The target is a lysozyme from Pseudomonadota, possibly a single domain of a larger protein. Its sequence is: MDWPINQAGVELLKQWEGCRLTAYQDIVGVWTIGWGRTTDVQEGDTCTQEQADEWLREELVGFRDAVLKACTKPPTPNELSALTVFAYNVGVRAMTQSTALRRHNNGDPEGCIEAMKWFNMAGGRVVKGLIARRHAEAVLYQA

The site lies on helices and has two parts, one running from Ala8 to Trp16 and the other from Lys128 to Leu140, with Lys117 at the margin. The binder is a nanobody, numbered sequentially along its chain and not by an antibody scheme. It starts as: DVQLVESGGGLVQPGGSLRLSCAASESISSIFVVAWYRQGPGEQRELVAVILSGGAASYADSVKGRFTISRDNAKNMVYLLMSNLRPEDTAVYYCNRGVKEPWGQGTQVTVSS

A model of the two together, with the target as the first chain:
């Protein structure tokens, strides 16, 4: 399978995203399957692991393309992959408007990863899983 | 289900050193991210260090320069070498692959004169 980001980025993303092969409702009741797909998902739907991965691959193309477009400094494969995984979690708009992207574009990699670590909240509260996730993404960015 | 088992805790004096071990029930090479956490008395569990399968690592600010995380994929082990220990490092230490349930029993580190 041809991933739009490097294998380290794919493995990093999969470590934090859950994969379910039978449709389930997320915390707000949205029908979800695979690596978080919600498009055209109904109760009782199933998929194979291969189908879930293909859906993720297709989705990541859009995230990678948006990140690459926003990078005025050409990213390395590790930088692109880390920023894409970051954007997948925080959203493309949040990433493109972020101090992290601005610092990347200004050639400040240490400042970039510092700013990425500021994204550690959900619902107004610090989330410990996001702290660990940001550290892992920062490690990938500078690897 | 991969189980991670912590060991190596103990009682040490301030300024001392201790190496914690995290043993995997299966090949650790299938686990891309491993992290150490700690939970002090009455505190919430907090991140200490993260290591990727390639060996690159990141640390919480409170332990930078004192702690070193490493992994030995051939031995299915992740280690946390703690140096220059302080009383505030007293905690139960856990290793985990991200923040996934279930957590292990952890290993107690007590830094006391």
């Amino acid at each position: 399978m041809d991933w739009p980001i490097n294998q380290a980025g794919v493995e990093l993303l999969k470590q934090w995203e859950g994969c379910r092969l039978t449709a389930y409702q997320d915390i707000v009741g949205v029908w979800t399957i695979g690596w978080g797909r919600t498009t055209d998902v109904q109760e009782g739907d199933t998929c194979t692991q291969e189908q879930a991965d293909e859906w993720l691959r297709e989705e990541l193309v859009g995230f990678r393309d948006a990140v690459l477009k926003a990078c005025t400094k050409p990213p390395t494969p590790n930088e692109l992959s880390a920023l894409t995984v970051f954007a997948y979690n925080v959203g493309v708009r949040a990433m493109t408007q972020s101090t992290a992207l601005r610092r990347h574009n200004n050639g400040d990699p240490e400042g970039c990863i510092e700013a990425m670590k500021w994204f550690n909240m959900a619902g107004g509260r610090v989330v410990k899983g996001l702290i660990a996730r940001r550290h892992a993404e920062a490690v990938l960015y500078q690897a | 289900d991969v189980q991670l088992v912590e060991s190596g805790g103990g009682l040490v004096q301030p300024g001392g050193s201790l190496r914690l071990s995290c043993a995997a029930s299966e090949s650790i090479s299938s686990i891309f991210v491993v992290a150490w956490y700690r939970q002090g008395p009455g505190e919430q569990r907090e991140l200490v260090a993260v290591i990727l399968s390639g060996g690159a690592a990141s640390y919480a600010d409170s332990v930078k320069g004192r702690f070193t995380i490493s992994r030995d994929n051939a031995k299915n082990m992740v280690y946390l070498l703690m140096s220059n220990l302080r009383p505030e490092d007293t905690a139960v230490y856990y290793c985990n692959r991200g923040v996934k349930e279930p957590w292990g029993q952890g290993t107690q580190v007590t830094v006391s004169s």

In the starting complex, binder Phe32 and Val33 of CDR1 both make backbone hydrogen bonds to target Gln15. Framework Leu47 and the CDR2 residues Val50, Leu52 and Ser58 cover the target from Ile131 to Leu140, while CDR3 reaches target Gln15 and Gly129. All structures and effects on binding are computed, not measured, and may be mistaken. Each round alters the best design so far, called the reference, and is judged against it.

Round 1 makes the changes L52V/G98D/V99Q, and predicted binding is far weaker. In the reference, binder Leu52 rests on target Ala136, Val139 and Leu140, Gly98 grazes Gln15 and Trp16, and Val99 lies against Gly129. The variant cannot be placed reliably on the target, so its contacts are unknown, and no single change can be blamed.

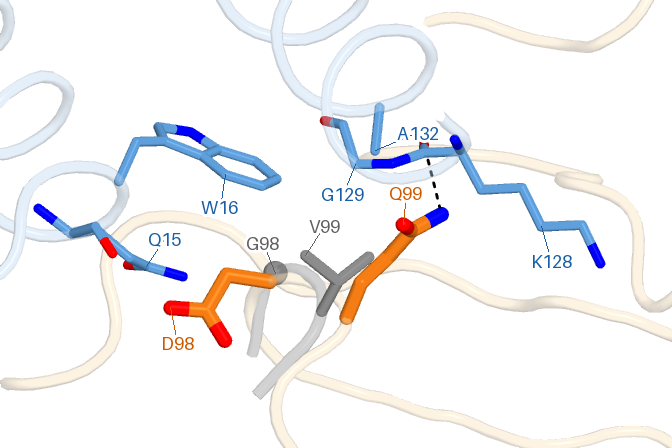
V99Q and G98D beside target Gln15, Trp16, Lys128 and Gly129, with old side chains gray, new ones orange and target residues blue. Each close-up shows one of several predicted models, with close polar atoms joined by dashes; the text follows the consensus of the predictions, so the two can differ.

In round 2, V99D is predicted to stabilize the complex. The aspartate keeps the contact with target Gly129, hydrogen bonds to its backbone and also meets Lys128, whose positive charge plausibly suits a carboxylate. Nearby, binder Gly98 gains a backbone hydrogen bond to target Trp16, and binder Lys100 settles against the same residue. This design becomes the reference.

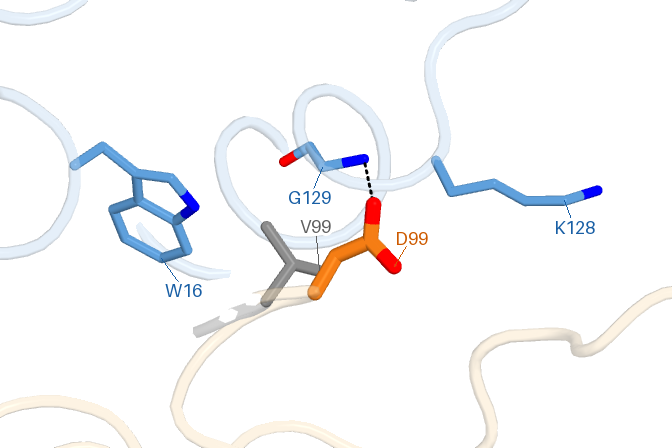
V99D with target Trp16, Lys128 and Gly129.

G98L, in round 3, is predicted to be very harmful. The glycine bonds through its backbone to target Trp16, whereas the leucine variant has no dependable binding mode. The loop probably lies too close to the target to admit a side chain, or needs a conformation that only glycine adopts easily.

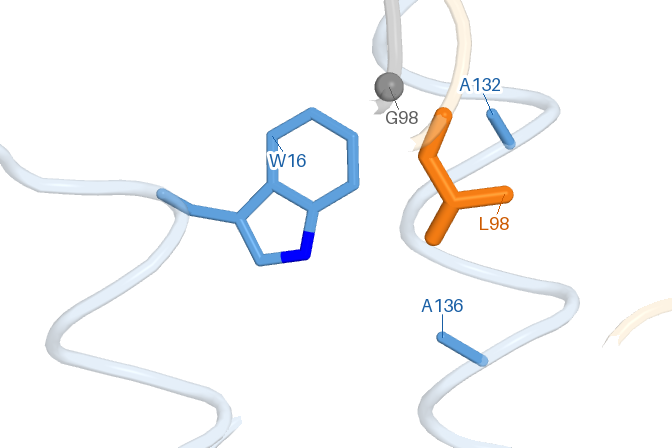
G98L with target Trp16, Ala132 and Ala136.

Round 4 introduces R97L, and predicted affinity is lower. Leucine preserves the backbone hydrogen bond to target Gln15, but the neighbouring bond from binder Gly98 to target Trp16 disappears. A branched, nonpolar side chain here may shift the loop.

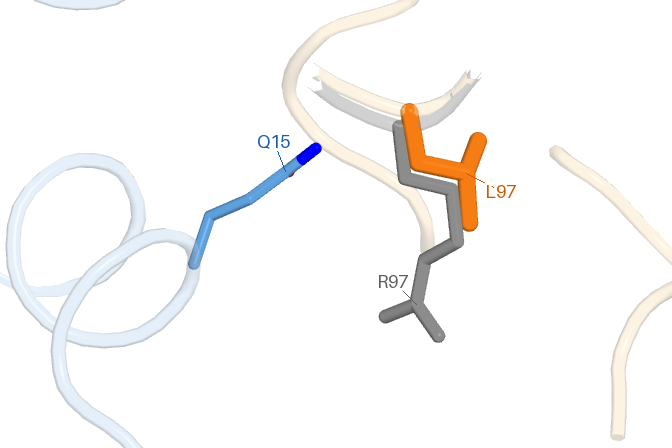
R97L next to target Gln15.

For A56G, in round 5, the predicted effect is positive. Alanine and glycine alike only brush target Val139, and binder Val50 loses its contact with target Ala136, so the contacts do not explain the gain. Glycine may ease the turn in CDR2. The reference now carries A56G/V99D.

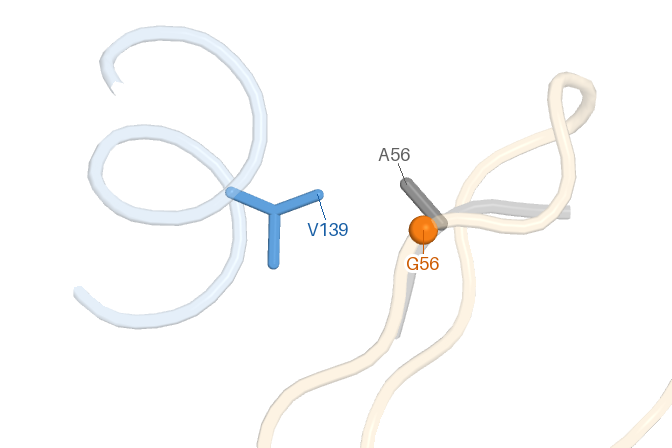
A56G next to target Val139.

The change in round 6, R97K, is predicted to be harmless but brings no gain, and it is not kept. Lysine makes the same backbone hydrogen bond to target Gln15 as arginine, and the two long, positive side chains appear interchangeable.

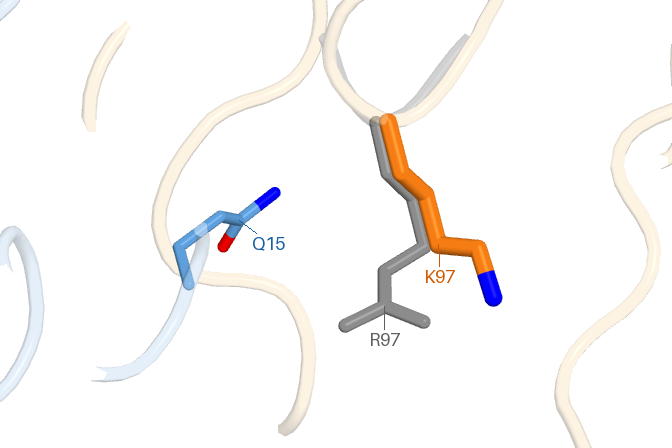
R97K next to target Gln15.

Round 7 combines F32M/G98I/K100M, which is predicted to destabilize the complex severely. In the reference, binder Phe32 covers target Ala8, Glu11 and Leu12, Gly98 bonds to Trp16, and Lys100 bonds to the backbone of Gln15 and Trp16. No trustworthy arrangement emerges for the variant. This fits the earlier replacements of Gly98, although any of the three changes could contribute.

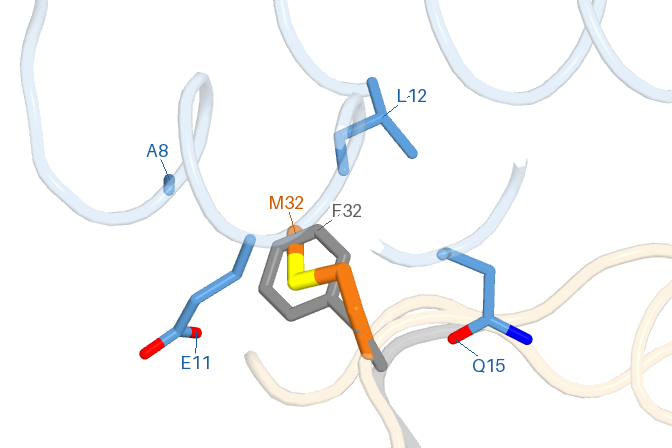
F32M with target Ala8, Glu11, Leu12 and Gln15.

With V33I in round 8, predicted binding is weaker. Isoleucine still touches target Gln15 and Trp16, but it lacks valine's contact with Ala136 and its backbone hydrogen bond to Gln15. Valine bridges both parts of the site, and one extra carbon seems enough to spoil that fit.

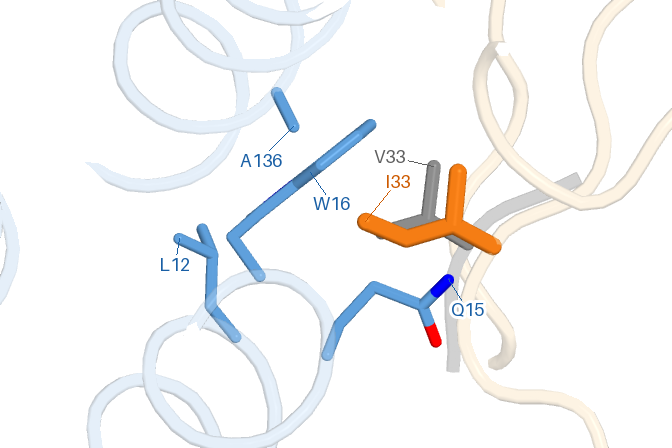
V33I among target Leu12, Gln15, Trp16 and Ala136.

S58I, in round 9, has a negative predicted effect. Serine both touches target His135 and hydrogen bonds to it, while isoleucine lies against His135 and Val139 without the bond. Binder Val50 also trades target Ala132 for Ala136. Added nonpolar contact apparently does not repay the loss of a well-placed polar one.

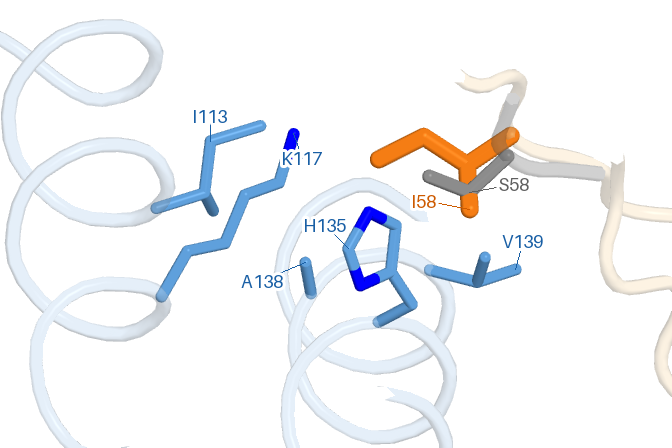
S58I with target Lys117, His135 and Val139.

Round 10 tests F32K, and predicted affinity is much lower. Lysine retains the backbone bond to target Gln15 and the contact with Glu11, but gives up Ala8 and Leu12, and binder Gly98 loses its bond to target Trp16. Despite the acidic Glu11, this patch seems to prefer a broad hydrophobic ring to a complementary charge.

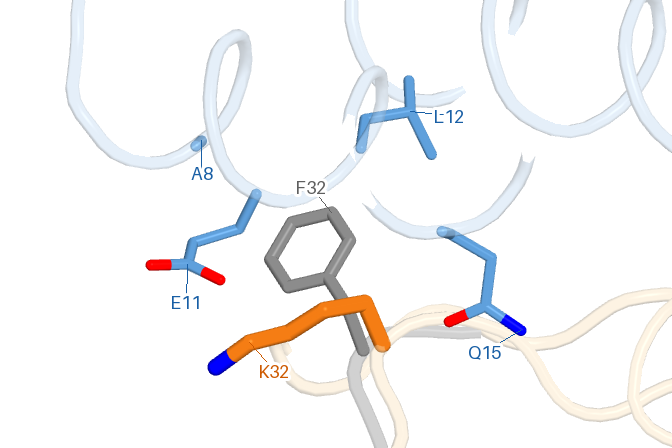
F32K with target Ala8, Glu11, Leu12 and Gln15.

In round 11, L52V/Y59F/R97Q is predicted to be harmful. Binder Val52 still meets target Ala136 and Val139, Phe59 skims His135 as tyrosine does, and Gln97 keeps the backbone bond to Gln15. Binder Arg45 even gains a contact with target Lys128. The contacts leave the loss unexplained, though a shorter side chain at 52 or the missing charge at 97 could matter.

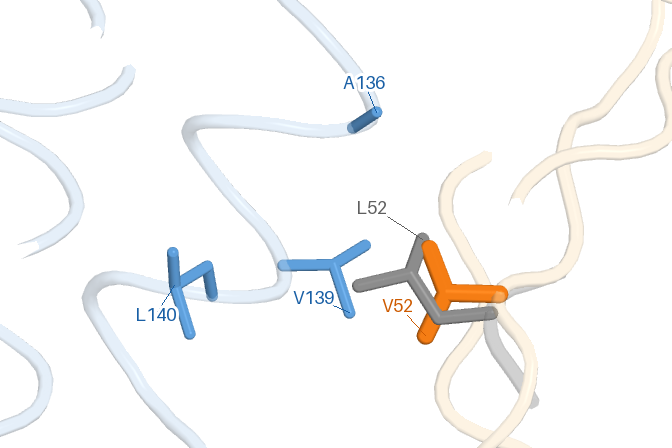
L52V facing target Ala136, Val139 and Leu140.

Predicted binding is also weaker for L52I/G56A/Y59R in round 12. Binder residue 52 keeps target Val139 but moves from Ala136 to Leu140, Ala56 reaches Ala143, and Arg59 finds no lasting partner. Binder Leu47 loses target Ile131 and Ala132, and Val50 exchanges Ala132 for Ala136. Together the changes, one of which undoes round 5, appear to slide this face of the nanobody along the helix.

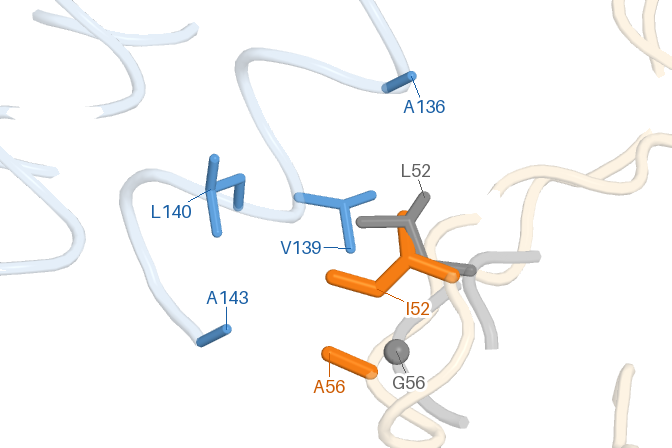
L52I and G56A with target Ala136, Val139, Leu140 and Ala143.

E101V, in round 13, leaves predicted affinity about the same and is not carried forward. Neither side chain makes a persistent contact with the target, which probably explains why removing the charge matters so little.

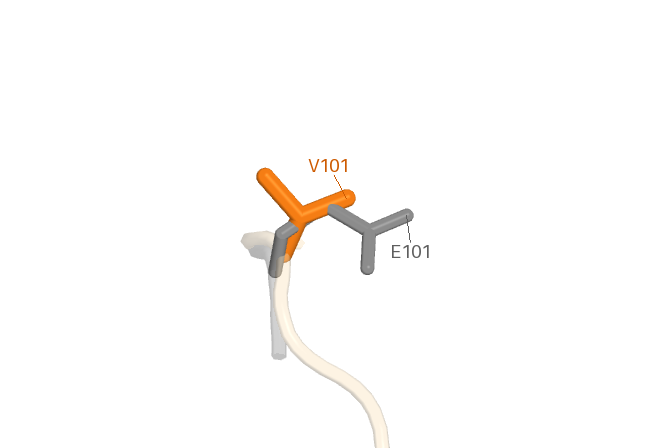
E101V, with no target residue near enough to be drawn.

Round 14 brings K100Y, which is predicted to destabilize the complex. Lysine lies along target Trp16 and hydrogen bonds to the backbone of Gln15 and Trp16, and tyrosine maintains none of this. A flexible chain ending in an amine is likely better at reaching backbone carbonyls than a rigid ring.

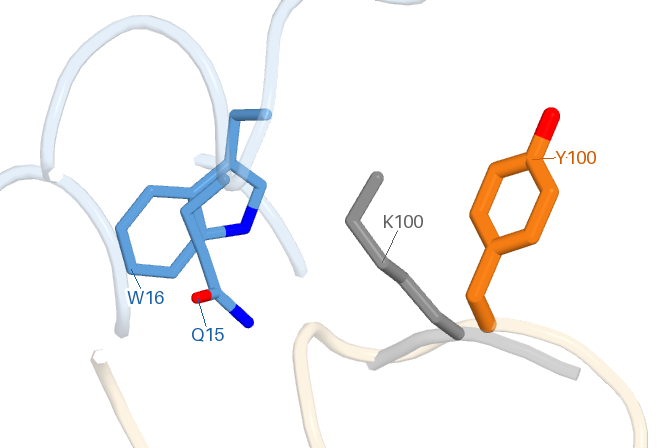
K100Y beside target Gln15 and Trp16.

The predicted effect of S53G/S58A/D99R, in round 15, is negative. Binder residue 53 has no regular partner either way, and Ala58 touches target His135 without serine's hydrogen bond. Binder Arg99 abandons target Lys128 and Gly129 for the backbone of Gln15, while binder Lys100 loses its own bond there and its packing against Trp16. Repulsion from Lys128 may redirect the arginine, but its share of the loss cannot be separated.

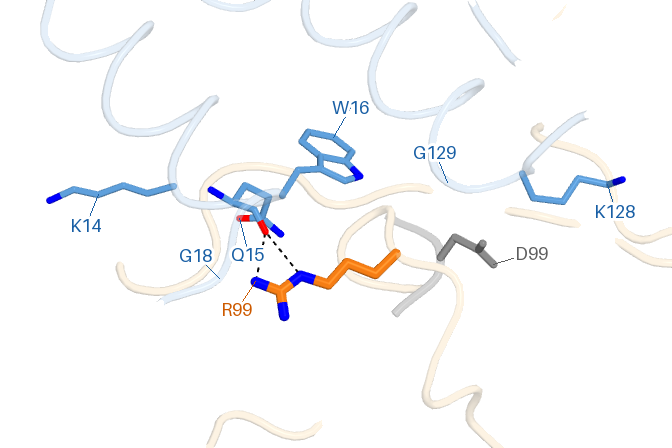
D99R with target Gln15, Trp16, Lys128 and Gly129.

In round 16, L52H makes predicted binding far weaker. Leucine sits on target Ala136 and Val139, and with histidine the nanobody has no clear placement. A flat, polar ring is presumably a poor match for this aliphatic patch.

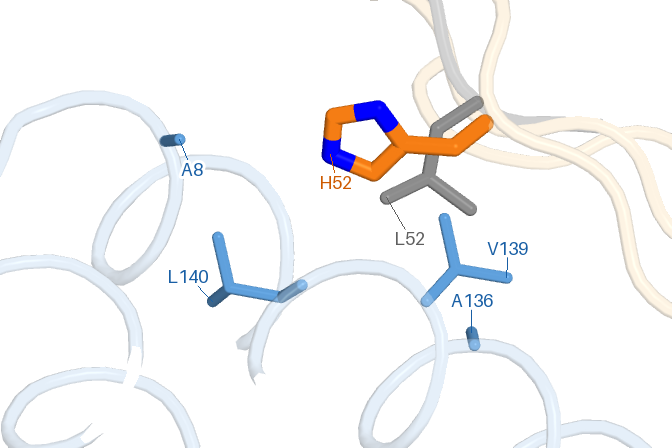
L52H facing target Ala136, Val139 and Leu140.

S58P, in round 17, is predicted to be very harmful. Proline has no hydroxyl to bond with target His135, and the variant's bound geometry is uncertain. Since isoleucine also loses that bond at a smaller cost, proline probably distorts the binder's backbone as well.

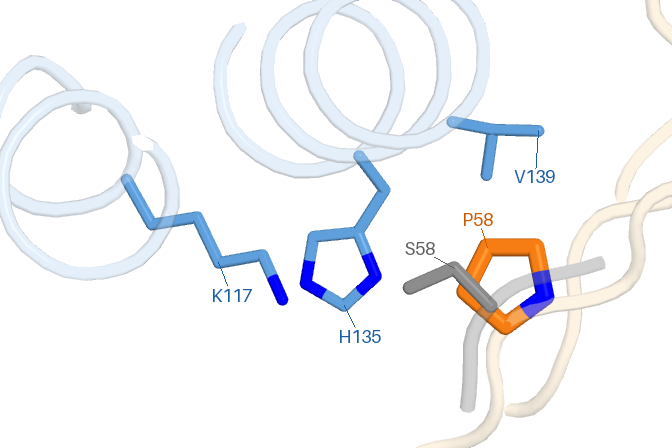
S58P with target Lys117, His135 and Val139.

Round 18 applies Y59F/R97K/D99W, and predicted affinity is higher, so all three changes enter the reference. Binder Phe59 stays at the fringe of target His135, and Lys97 keeps the backbone bond to Gln15. Binder Trp99 lies on target Lys128 and Gly129 without aspartate's hydrogen bond, perhaps compensating by spreading its ring over the lysine chain and the exposed glycine. R97K alone is neutral, which points toward D99W or Y59F, but neither is tested separately.

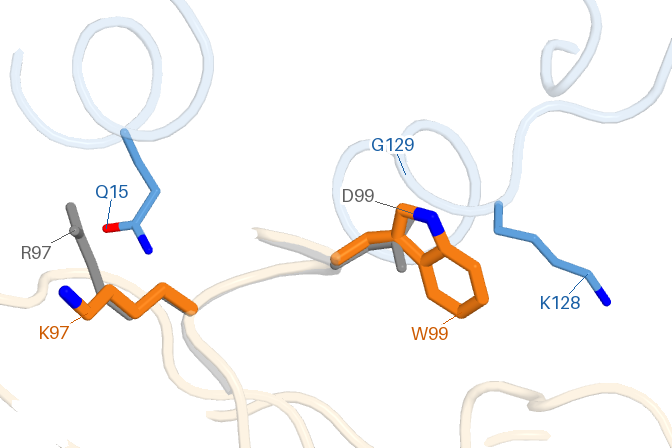
D99W and R97K with target Gln15, Lys128 and Gly129.

The best design overall therefore carries A56G/Y59F/R97K/V99W. Its interface is modelled with confidence, and its predicted binding is far stronger than that of the start. Its sequence is: DVQLVESGGGLVQPGGSLRLSCAASESISSIFVVAWYRQGPGEQRELVAVILSGGGASFADSVKGRFTISRDNAKNMVYLLMSNLRPEDTAVYYCNKGWKEPWGQGTQVTVSS

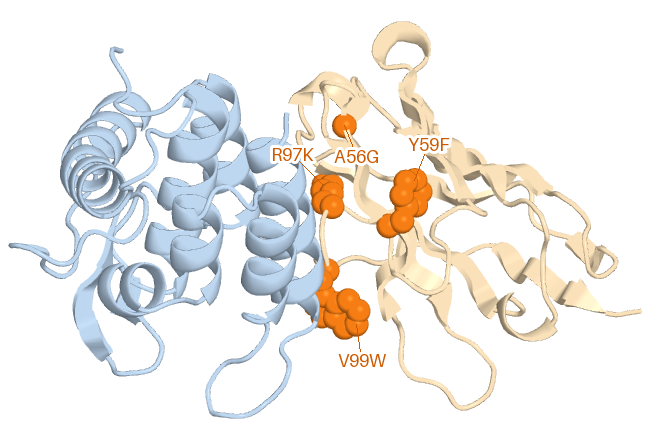
The final complex, with the target pale blue, the binder pale orange and the side chains that differ from the start as orange spheres.

Against this target, the predictions favor a binder that holds Gln15 and Trp16 through backbone hydrogen bonds and surrounds them with closely fitted packing. In CDR1, that means a hydrophobic ring at 32 for target Ala8, Glu11 and Leu12, and a compact valine at 33. Along the second part of the site, binder Leu47, Val50 and Leu52 supply aliphatic contact, and Ser58 offers a small hydroxyl to target His135, with glycine preferred at 56. In CDR3, the predictions favor arginine or lysine at 97, glycine at 98 and lysine at 100. Position 99 has more latitude, since aspartate and tryptophan both appear in improved designs and both reach target Lys128 and Gly129.

The largest predicted losses come from a bulky side chain at binder position 98, lysine at 32, histidine at 52 and proline at 58. Extra bulk at 33, isoleucine at 58, leucine at 97 and tyrosine at 100 are also best avoided, as each costs a hydrogen bond in the modelled interface.